User: What surface does this nanobody cover on the YmaF-like protein from Fonticella tunisiensis?

Target: MICGHTHYYEGITSCEHGHVHGFAGFTSYAPDTPGHVHYIRGVTTYNNGHVHEYCFYTCPAVPLPGGGHTHLIKGKTAYAAGHIHRMKVYSSDEIM

Starting nanobody: QVQLVESGGGLVQAGGSLRLSCAASGSSVKFKIMGWYRQAPGKQREVVATSSITGTTIYADSVKGRFTISRDNDKNTVDLQMNNLKPEDTADYYCRALRLISRNRFLTYWGQGTQVTVSS

Predicted starting complex, target first:
């Protein structure tokens, strides 16, 4: 049984070494408790001959006007092809 | 103006099947997430199944193995095939779609709902 909720996220990484990567996915599930976080894990799009893996926790939940909440997703990809990219997006409201 | 229109609900015997359909009208908007929710009388709305534009799906535990979500990105439709229906599946079923309108901002659209009643 899966308890809790998830969020959709997507975005474009920072531009490093003349290119960017796309990313998209769903967070881990987590209970809707005050200050909760989710885990994200995935692989960027293939661009400029490579991909980057990523794996980190979101920032804590932020209430939205009108109900529900979002999370800031801020972190770095794994090192690949001599560099990393930064990721910074807000998720959708909860998908449960 | 985007409108989500559900169809396919009705009365069915336990063990039977129904197929729900949801079409987005009024625009060529690309939805990132489309899905189905349900609400039984006196209960909170709950997720049934969700599908991303790239084909990733999420199902509630109570419907896994019985329900199948599918979407057609070109037609902006999402369907829910419901098999082996149980009286507990009785609810209003709502289509939901999420649109990305700017960097890091999502809009949610809901349909008006279609009733599914499963008799024993």
């Amino acid at each position: 049984m899966i308890c809790g909720h998830t969020h959709y996220y997507e975005g474009i990484t920072s531009c490093e070494h003349g290119h960017v990567h796309g990313f998209a996915g769903f967070t881990s599930y987590a209970p809707d408790t005050p200050g909760h976080v989710h885990y994200i894990r995935g692989v960027t799009t293939y661009n400029n001959g490579h991909v980057h893996e990523y794996c980190f926790y979101t920032c804590p939940a932020v209430p939205l006007p009108g109900g529900g909440h979002t999370h800031l997703i801020k972190g770095k990809t794994a090192y690949a092809a001599g560099h990393i990219h930064r990721m910074k997006v807000y998720s959708s409201d909860e998908i449960m | 103006q985007v409108q989500l229109v559900e169809s396919g609900g009705g009365l069915v015997q336990a063990g039977g099947s129904l197929r729900l359909s949801c079409a987005a009208s009024g625009s060529s908007v690309k939805f990132k997430i489309m899905g189905w929710y349900r609400q039984a009388p006196g209960k909170q709305r709950e997720v049934v199944a969700t599908s991303s534009i790239t084909g990733t799906t999420i199902y509630a535990d109570s419907v896994k193995g019985r329900f199948t979500i599918s979407r057609d990105n070109d037609k902006n439709t999402v369907d829910l095939q419901m098999n082996n229906l149980k009286p507990e599946d009785t609810a209003d079923y709502y289509c939901r779609a999420l649109r990305l309108i700017s960097r890091n901002r999502f809009l949610t659209y809901w349909g008006q709902g279609t009733q599914v009643t499963v008799s024993s």

Model: It covers several strands, including target residues Y8, E10, A24, F26 and Y90, and loops at both ends of the chain, chiefly S91 to M96. Numbering is sequential along each chain and follows no antibody scheme. All structures and mutation effects here come from computational predictions, not measurements. The starting nanobody is the first baseline, and any design that improves on the baseline replaces it.

User: What does K32A/T50I/R96K do?

Model: It is predicted to weaken binding greatly. In the baseline, binder K32 and R96 form salt bridges with target E10 and D93, while binder T50 touches target I95. Alanine removes a charge and lysine shortens arginine's reach, but the variant has no reliable pose, and no single mutation can be blamed.

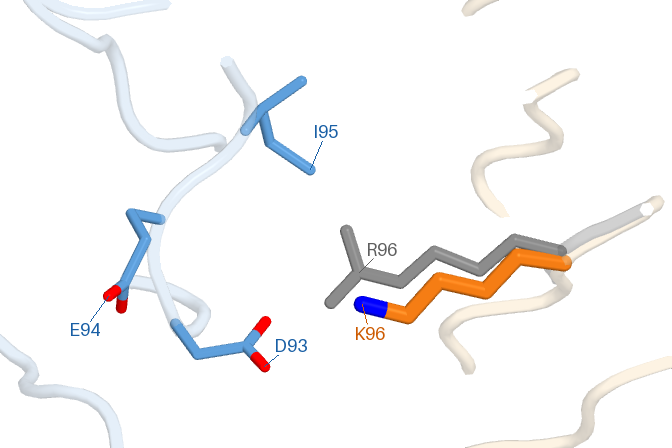
R96K overlaid on the baseline pose near target D93, E94 and I95, with the old side chain gray, the new orange and target residues blue. Here and below, any dashes link polar atoms that lie close in one sampled model; the discussion ignores those that don't recur across predictions.

User: And L100I, in CDR3?

Model: Predicted binding is weaker. The leucine rests against target E10. Isoleucine branches closer to the backbone and may fit less comfortably, though there is no dependable structure to confirm that.

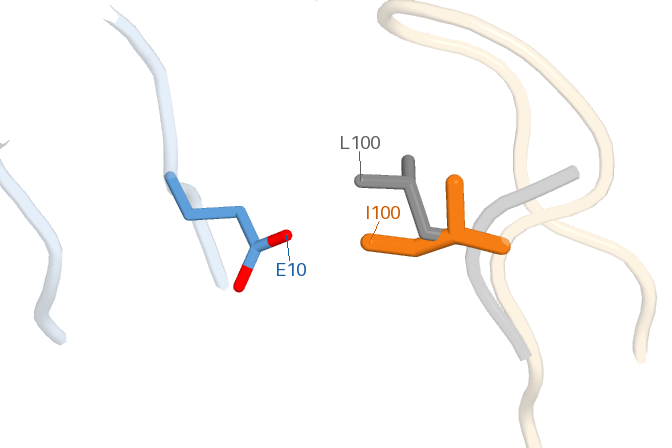
L100I beside target E10.

User: How does I58W in CDR2 fare?

Model: It is expected to reduce affinity sharply. Isoleucine makes a hydrophobic contact with the ring of target F26. Tryptophan may be too bulky for that space, although its placement is uncertain.

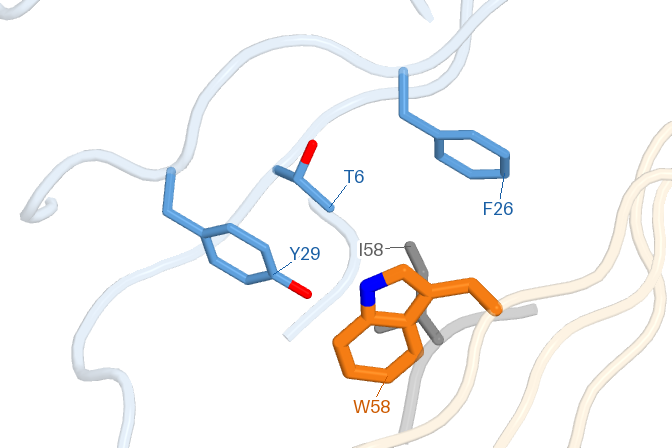
I58W with target T6, F26 and Y29.

User: What about R96Y/L98Y/F106D, all in CDR3?

Model: The predicted effect is strongly negative, with no clear binding pose. The binder gives up its charged partner for target D93 and the ring lying against target Y8, S91 and S92. Either loss could matter, as could enlarging binder L98, which only grazes the target.

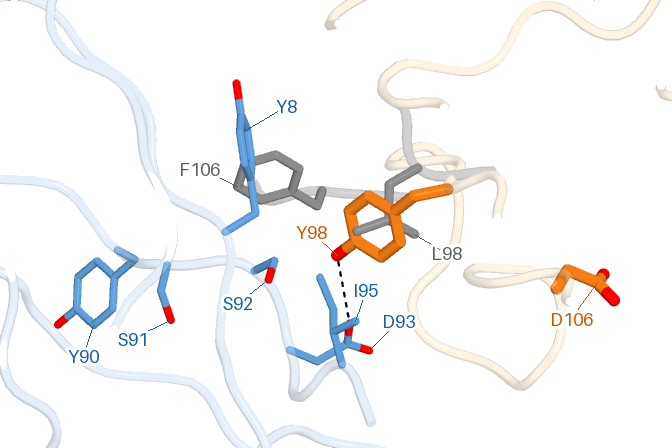
L98Y/F106D with target Y8, Y90, S91, S92, D93 and I95.

User: What happens with I33L, in CDR1?

Model: This is predicted to strengthen binding and becomes the baseline. Both side chains touch target Y8 and F26, so leucine may simply suit those rings better. Elsewhere, framework V47 picks up target I95, while binder T50, S52 and D61 lose contacts with target I95, F26 and I2, respectively.

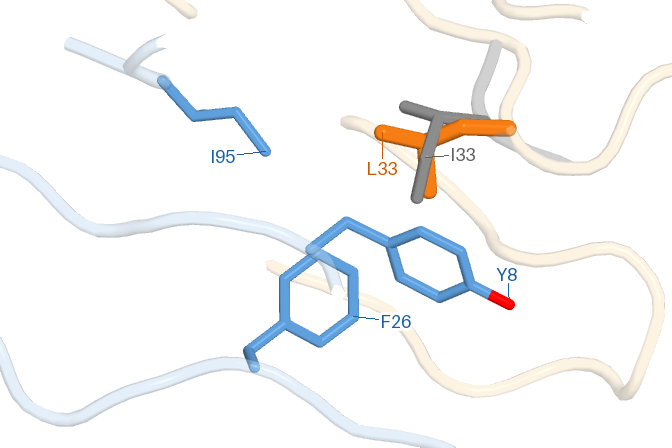
I33L with target Y8, F26 and I95.

User: On that baseline, what does I58D/R96Y/L100I do?

Model: It is expected to hurt badly, and the complex cannot be modelled with confidence. It puts a charge where the binder meets target F26, removes the salt bridge to target D93, and includes L100I, previously unfavorable alone. Their shares cannot be separated.

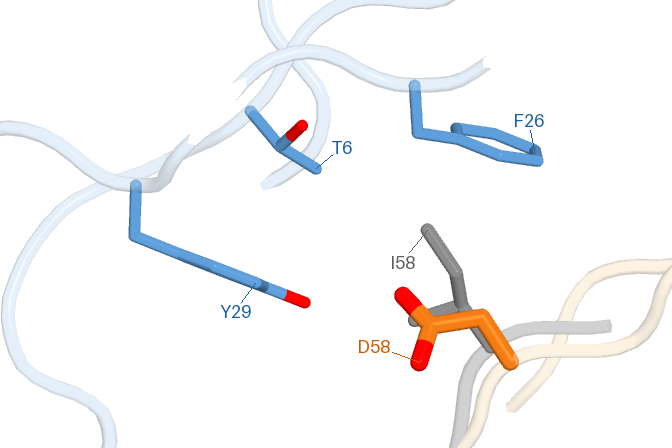
I58D overlaid on the baseline pose near target T6, F26 and Y29.

User: And F106I alone?

Model: Predicted binding is much weaker. Isoleucine may fail to replace the flat ring against target Y8, S91 and S92 in this baseline, but without a trustworthy pose that remains a guess.

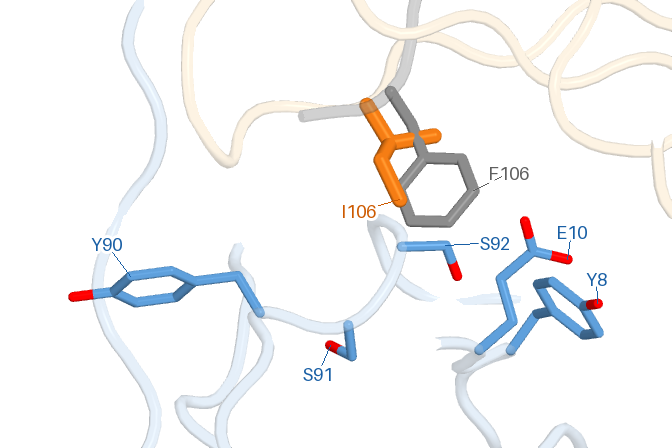
F106I with target Y8, E10 and Y90 to S92.

User: What about K32R, in CDR1?

Model: It is expected to enhance affinity and is carried forward. Like lysine, arginine touches target Y8 and forms a salt bridge with target E10. Its broader charged group may pair better with the carboxylate, but the contacts themselves show no difference.

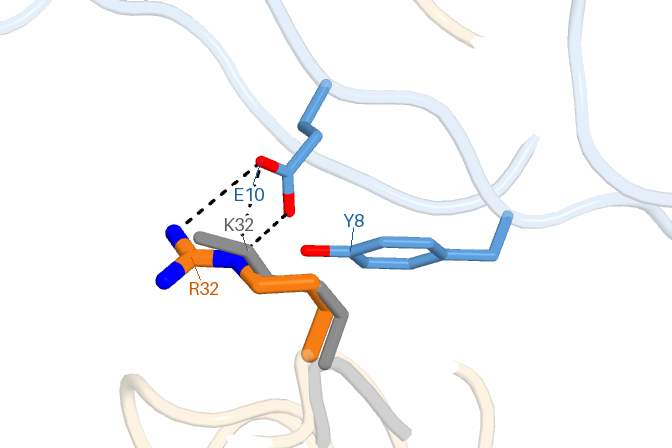
K32R with target Y8 and E10.

User: How does I58L compare?

Model: Predicted binding is about the same, so I58 stays. Leucine keeps the contact with target F26, although binder R32 slips off target Y8. A hydrophobic side chain of equal size seems acceptable where tryptophan is not.

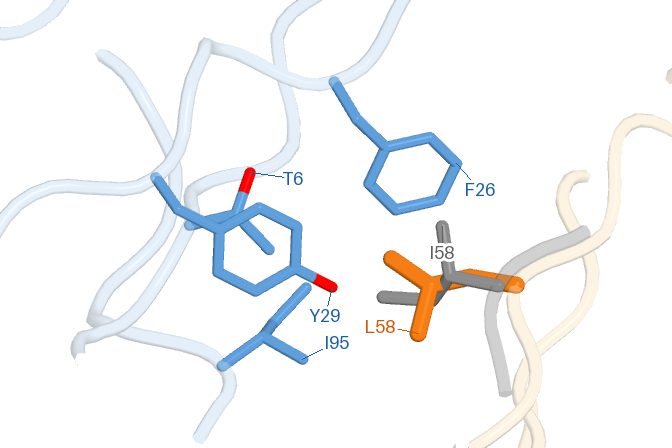
I58L with target T6, F26, Y29 and I95.

User: And T56L, also in CDR2?

Model: The predicted effect is positive, and L56 joins the baseline. Threonine touches target F26, whereas leucine lies against target A24, perhaps because its longer nonpolar side chain can cover that methyl group. Binder R32 again loses target Y8.

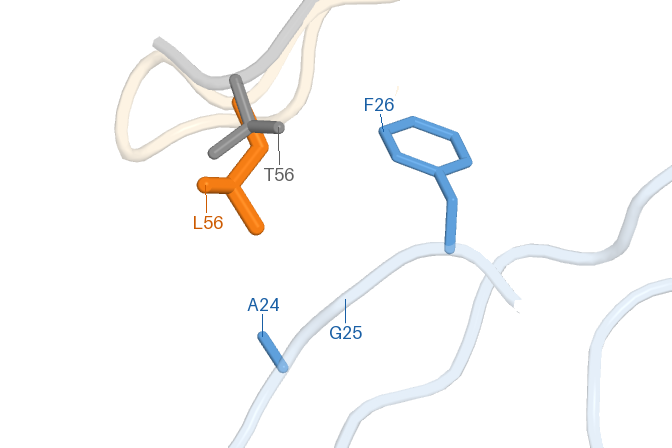
T56L with target A24, G25 and F26.

User: What does N104G do in CDR3?

Model: Expected affinity hardly changes, and the mutation is not kept. Asparagine rests on target Y90, while glycine only brushes target Y90 and S91, suggesting that this side chain adds little.

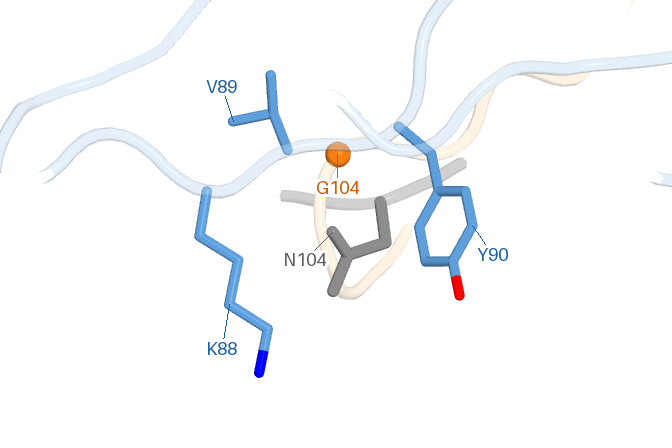
N104G with target K88, V89 and Y90.

User: What about T57I/I58F/F106V?

Model: It is predicted to weaken binding severely, leaving no credible pose. Binder T57 only skims target F26, but I58 sits against it, and binder F106 meets target Y8, S91 and S92. Crowding at 58 or losing the ring at 106 could contribute, but this design isolates neither.

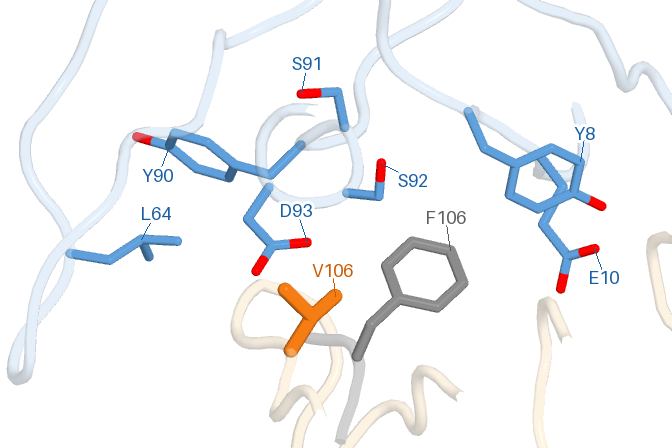
F106V with target Y8, E10, L64 and Y90 to D93.

User: And T54Y/S102P/R105L?

Model: Predicted binding is stronger, and all three enter the baseline. None of the old residues touches the target consistently. Now Y54 in CDR2 reaches target E10 and A24, and L105 in CDR3 meets target Y90, while binder P102 still lacks a steady contact. The added packing may explain the gain, but credit belongs to the set.

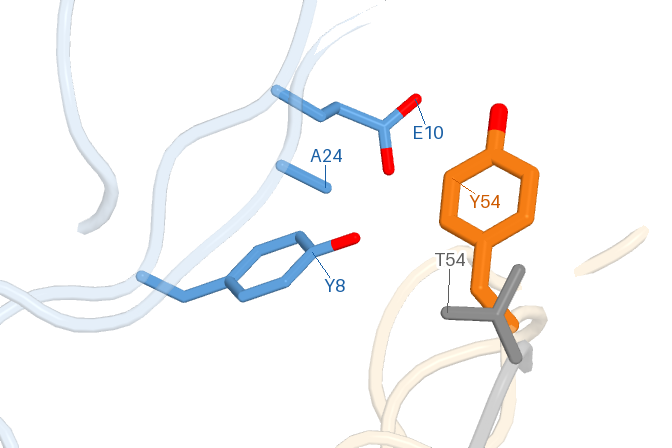
T54Y with target Y8, E10 and A24.

User: What does F106V do by itself here?

Model: The predicted effect is neutral, so F106 stays. Valine keeps target S92 and trades target Y8 and S91 for L64 and D93. Binder L100 gains target Y8 and S92, and binder N104 replaces L105 against target Y90. This rearrangement may compensate for the ring. The contrast with F106I could reflect either the side chain or the different baseline.

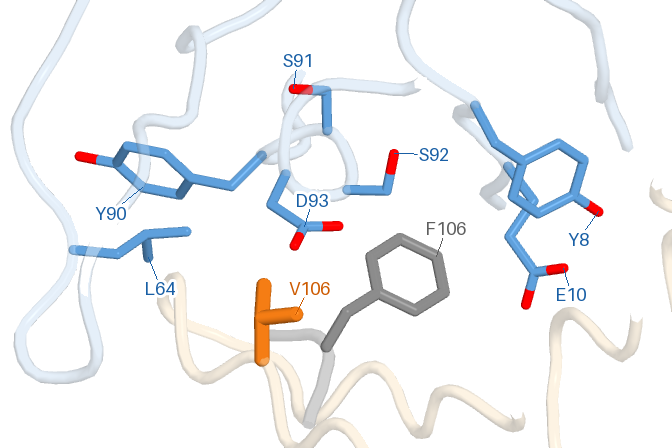
F106V among target Y8, E10, L64 and Y90 to D93.

User: How about L105V?

Model: Predicted affinity holds steady, and the baseline stands. Valine loses target Y90, and binder Y54 loses target E10. Possibly offsetting this, binder N104 settles against target V89 and Y90 and hydrogen bonds to the latter's backbone.

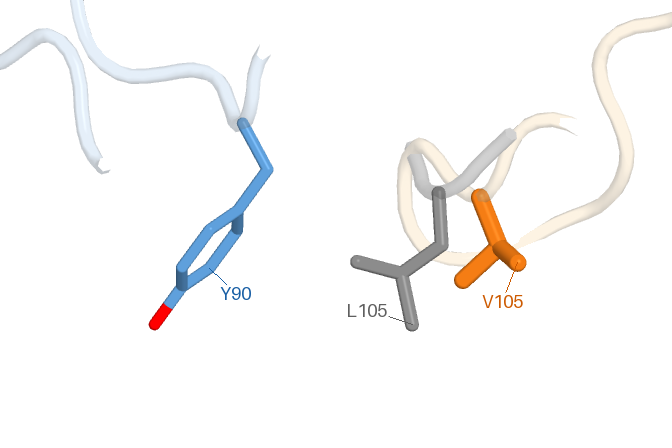
L105V beside target Y90.

User: And L56V?

Model: This is expected to reduce affinity. Valine leaves target A24 for F26, the contact that the similarly shaped threonine makes. That supports the idea that leucine's extra reach is what helps here.

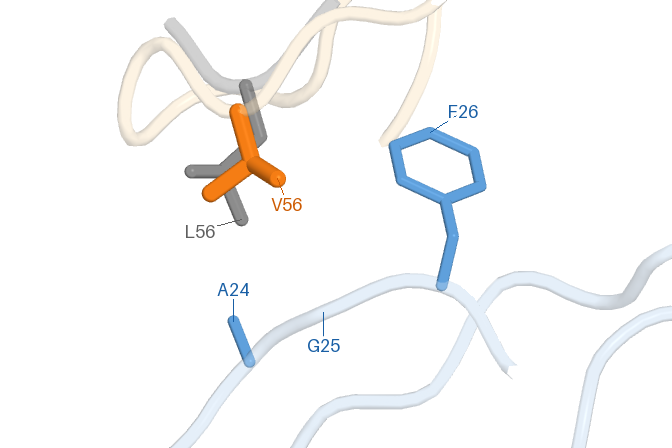
L56V with target A24, G25 and F26.

User: What happens with L105G?

Model: Binding is predicted to stay much the same, so L105 remains. Glycine gives up target Y90, binder Y54 loses target E10, and binder N104 gains target V89. Leucine's contact therefore looks dispensable.

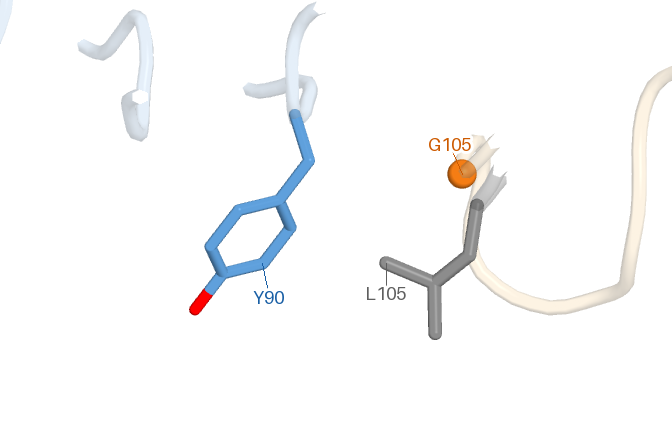
L105G beside target Y90.

User: What about T57W, in CDR2?

Model: It is expected neither to help nor to hurt, and is not adopted. Both residues merely graze target F26, so the added bulk probably lies outside the interface.

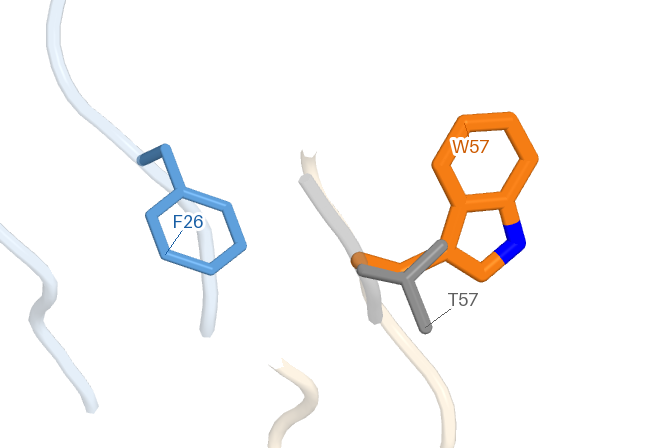
T57W beside target F26.

User: And R32I/R96S/L105D?

Model: Predicted binding is far weaker, with no reliable pose. The binder loses the arginines that pair with target E10 and D93, and aspartate replaces its leucine against target Y90. A poorer charge match to this acidic surface is a plausible cause, though no mutation is isolated.

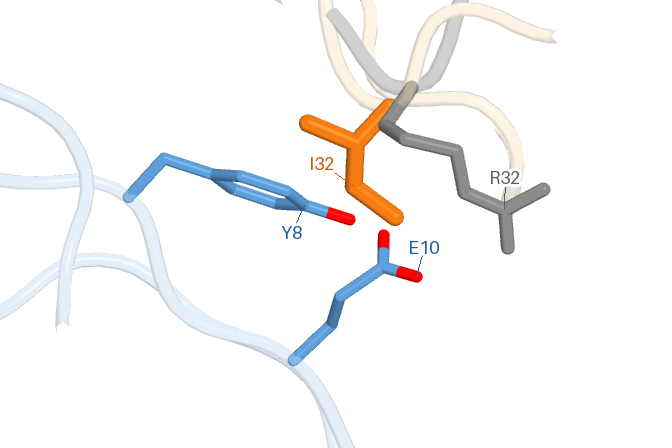
R32I overlaid on the baseline pose near target Y8 and E10.

User: Which design is best overall, and what does this target want?

Model: The best carries K32R/I33L/T54Y/T56L/S102P/R105L. Its interface is confidently modelled, and its predicted binding is far stronger than the starting nanobody's.

Final nanobody: QVQLVESGGGLVQAGGSLRLSCAASGSSVKFRLMGWYRQAPGKQREVVATSSIYGLTIYADSVKGRFTISRDNDKNTVDLQMNNLKPEDTADYYCRALRLIPRNLFLTYWGQGTQVTVSS

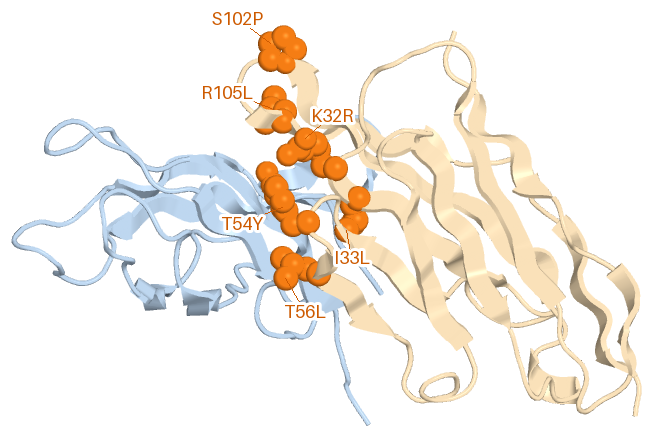
The final complex, with the target pale blue, the binder pale orange and side chains that differ from the start as orange spheres.

The predictions favor hydrophobic packing on the target's strands, together with positive charges facing its acidic residues. That means leucine at binder 33 against target Y8 and F26, leucine at 56 reaching target A24, and isoleucine or leucine at 58 against target F26. Binder R32 pairs with target E10, and binder R96 with target D93, although R96 is only ever replaced alongside other mutations. Binder Y54 adds packing on target E10 and A24 as part of a favorable trio. Phenylalanine is the safest choice at binder 106, with valine tolerated in the final background, while positions 57, 104 and 105 appear more forgiving.

The predictions argue against tryptophan at binder 58, valine at 56, isoleucine at 100 or 106 in the backgrounds tried, and combinations that remove the salt bridges.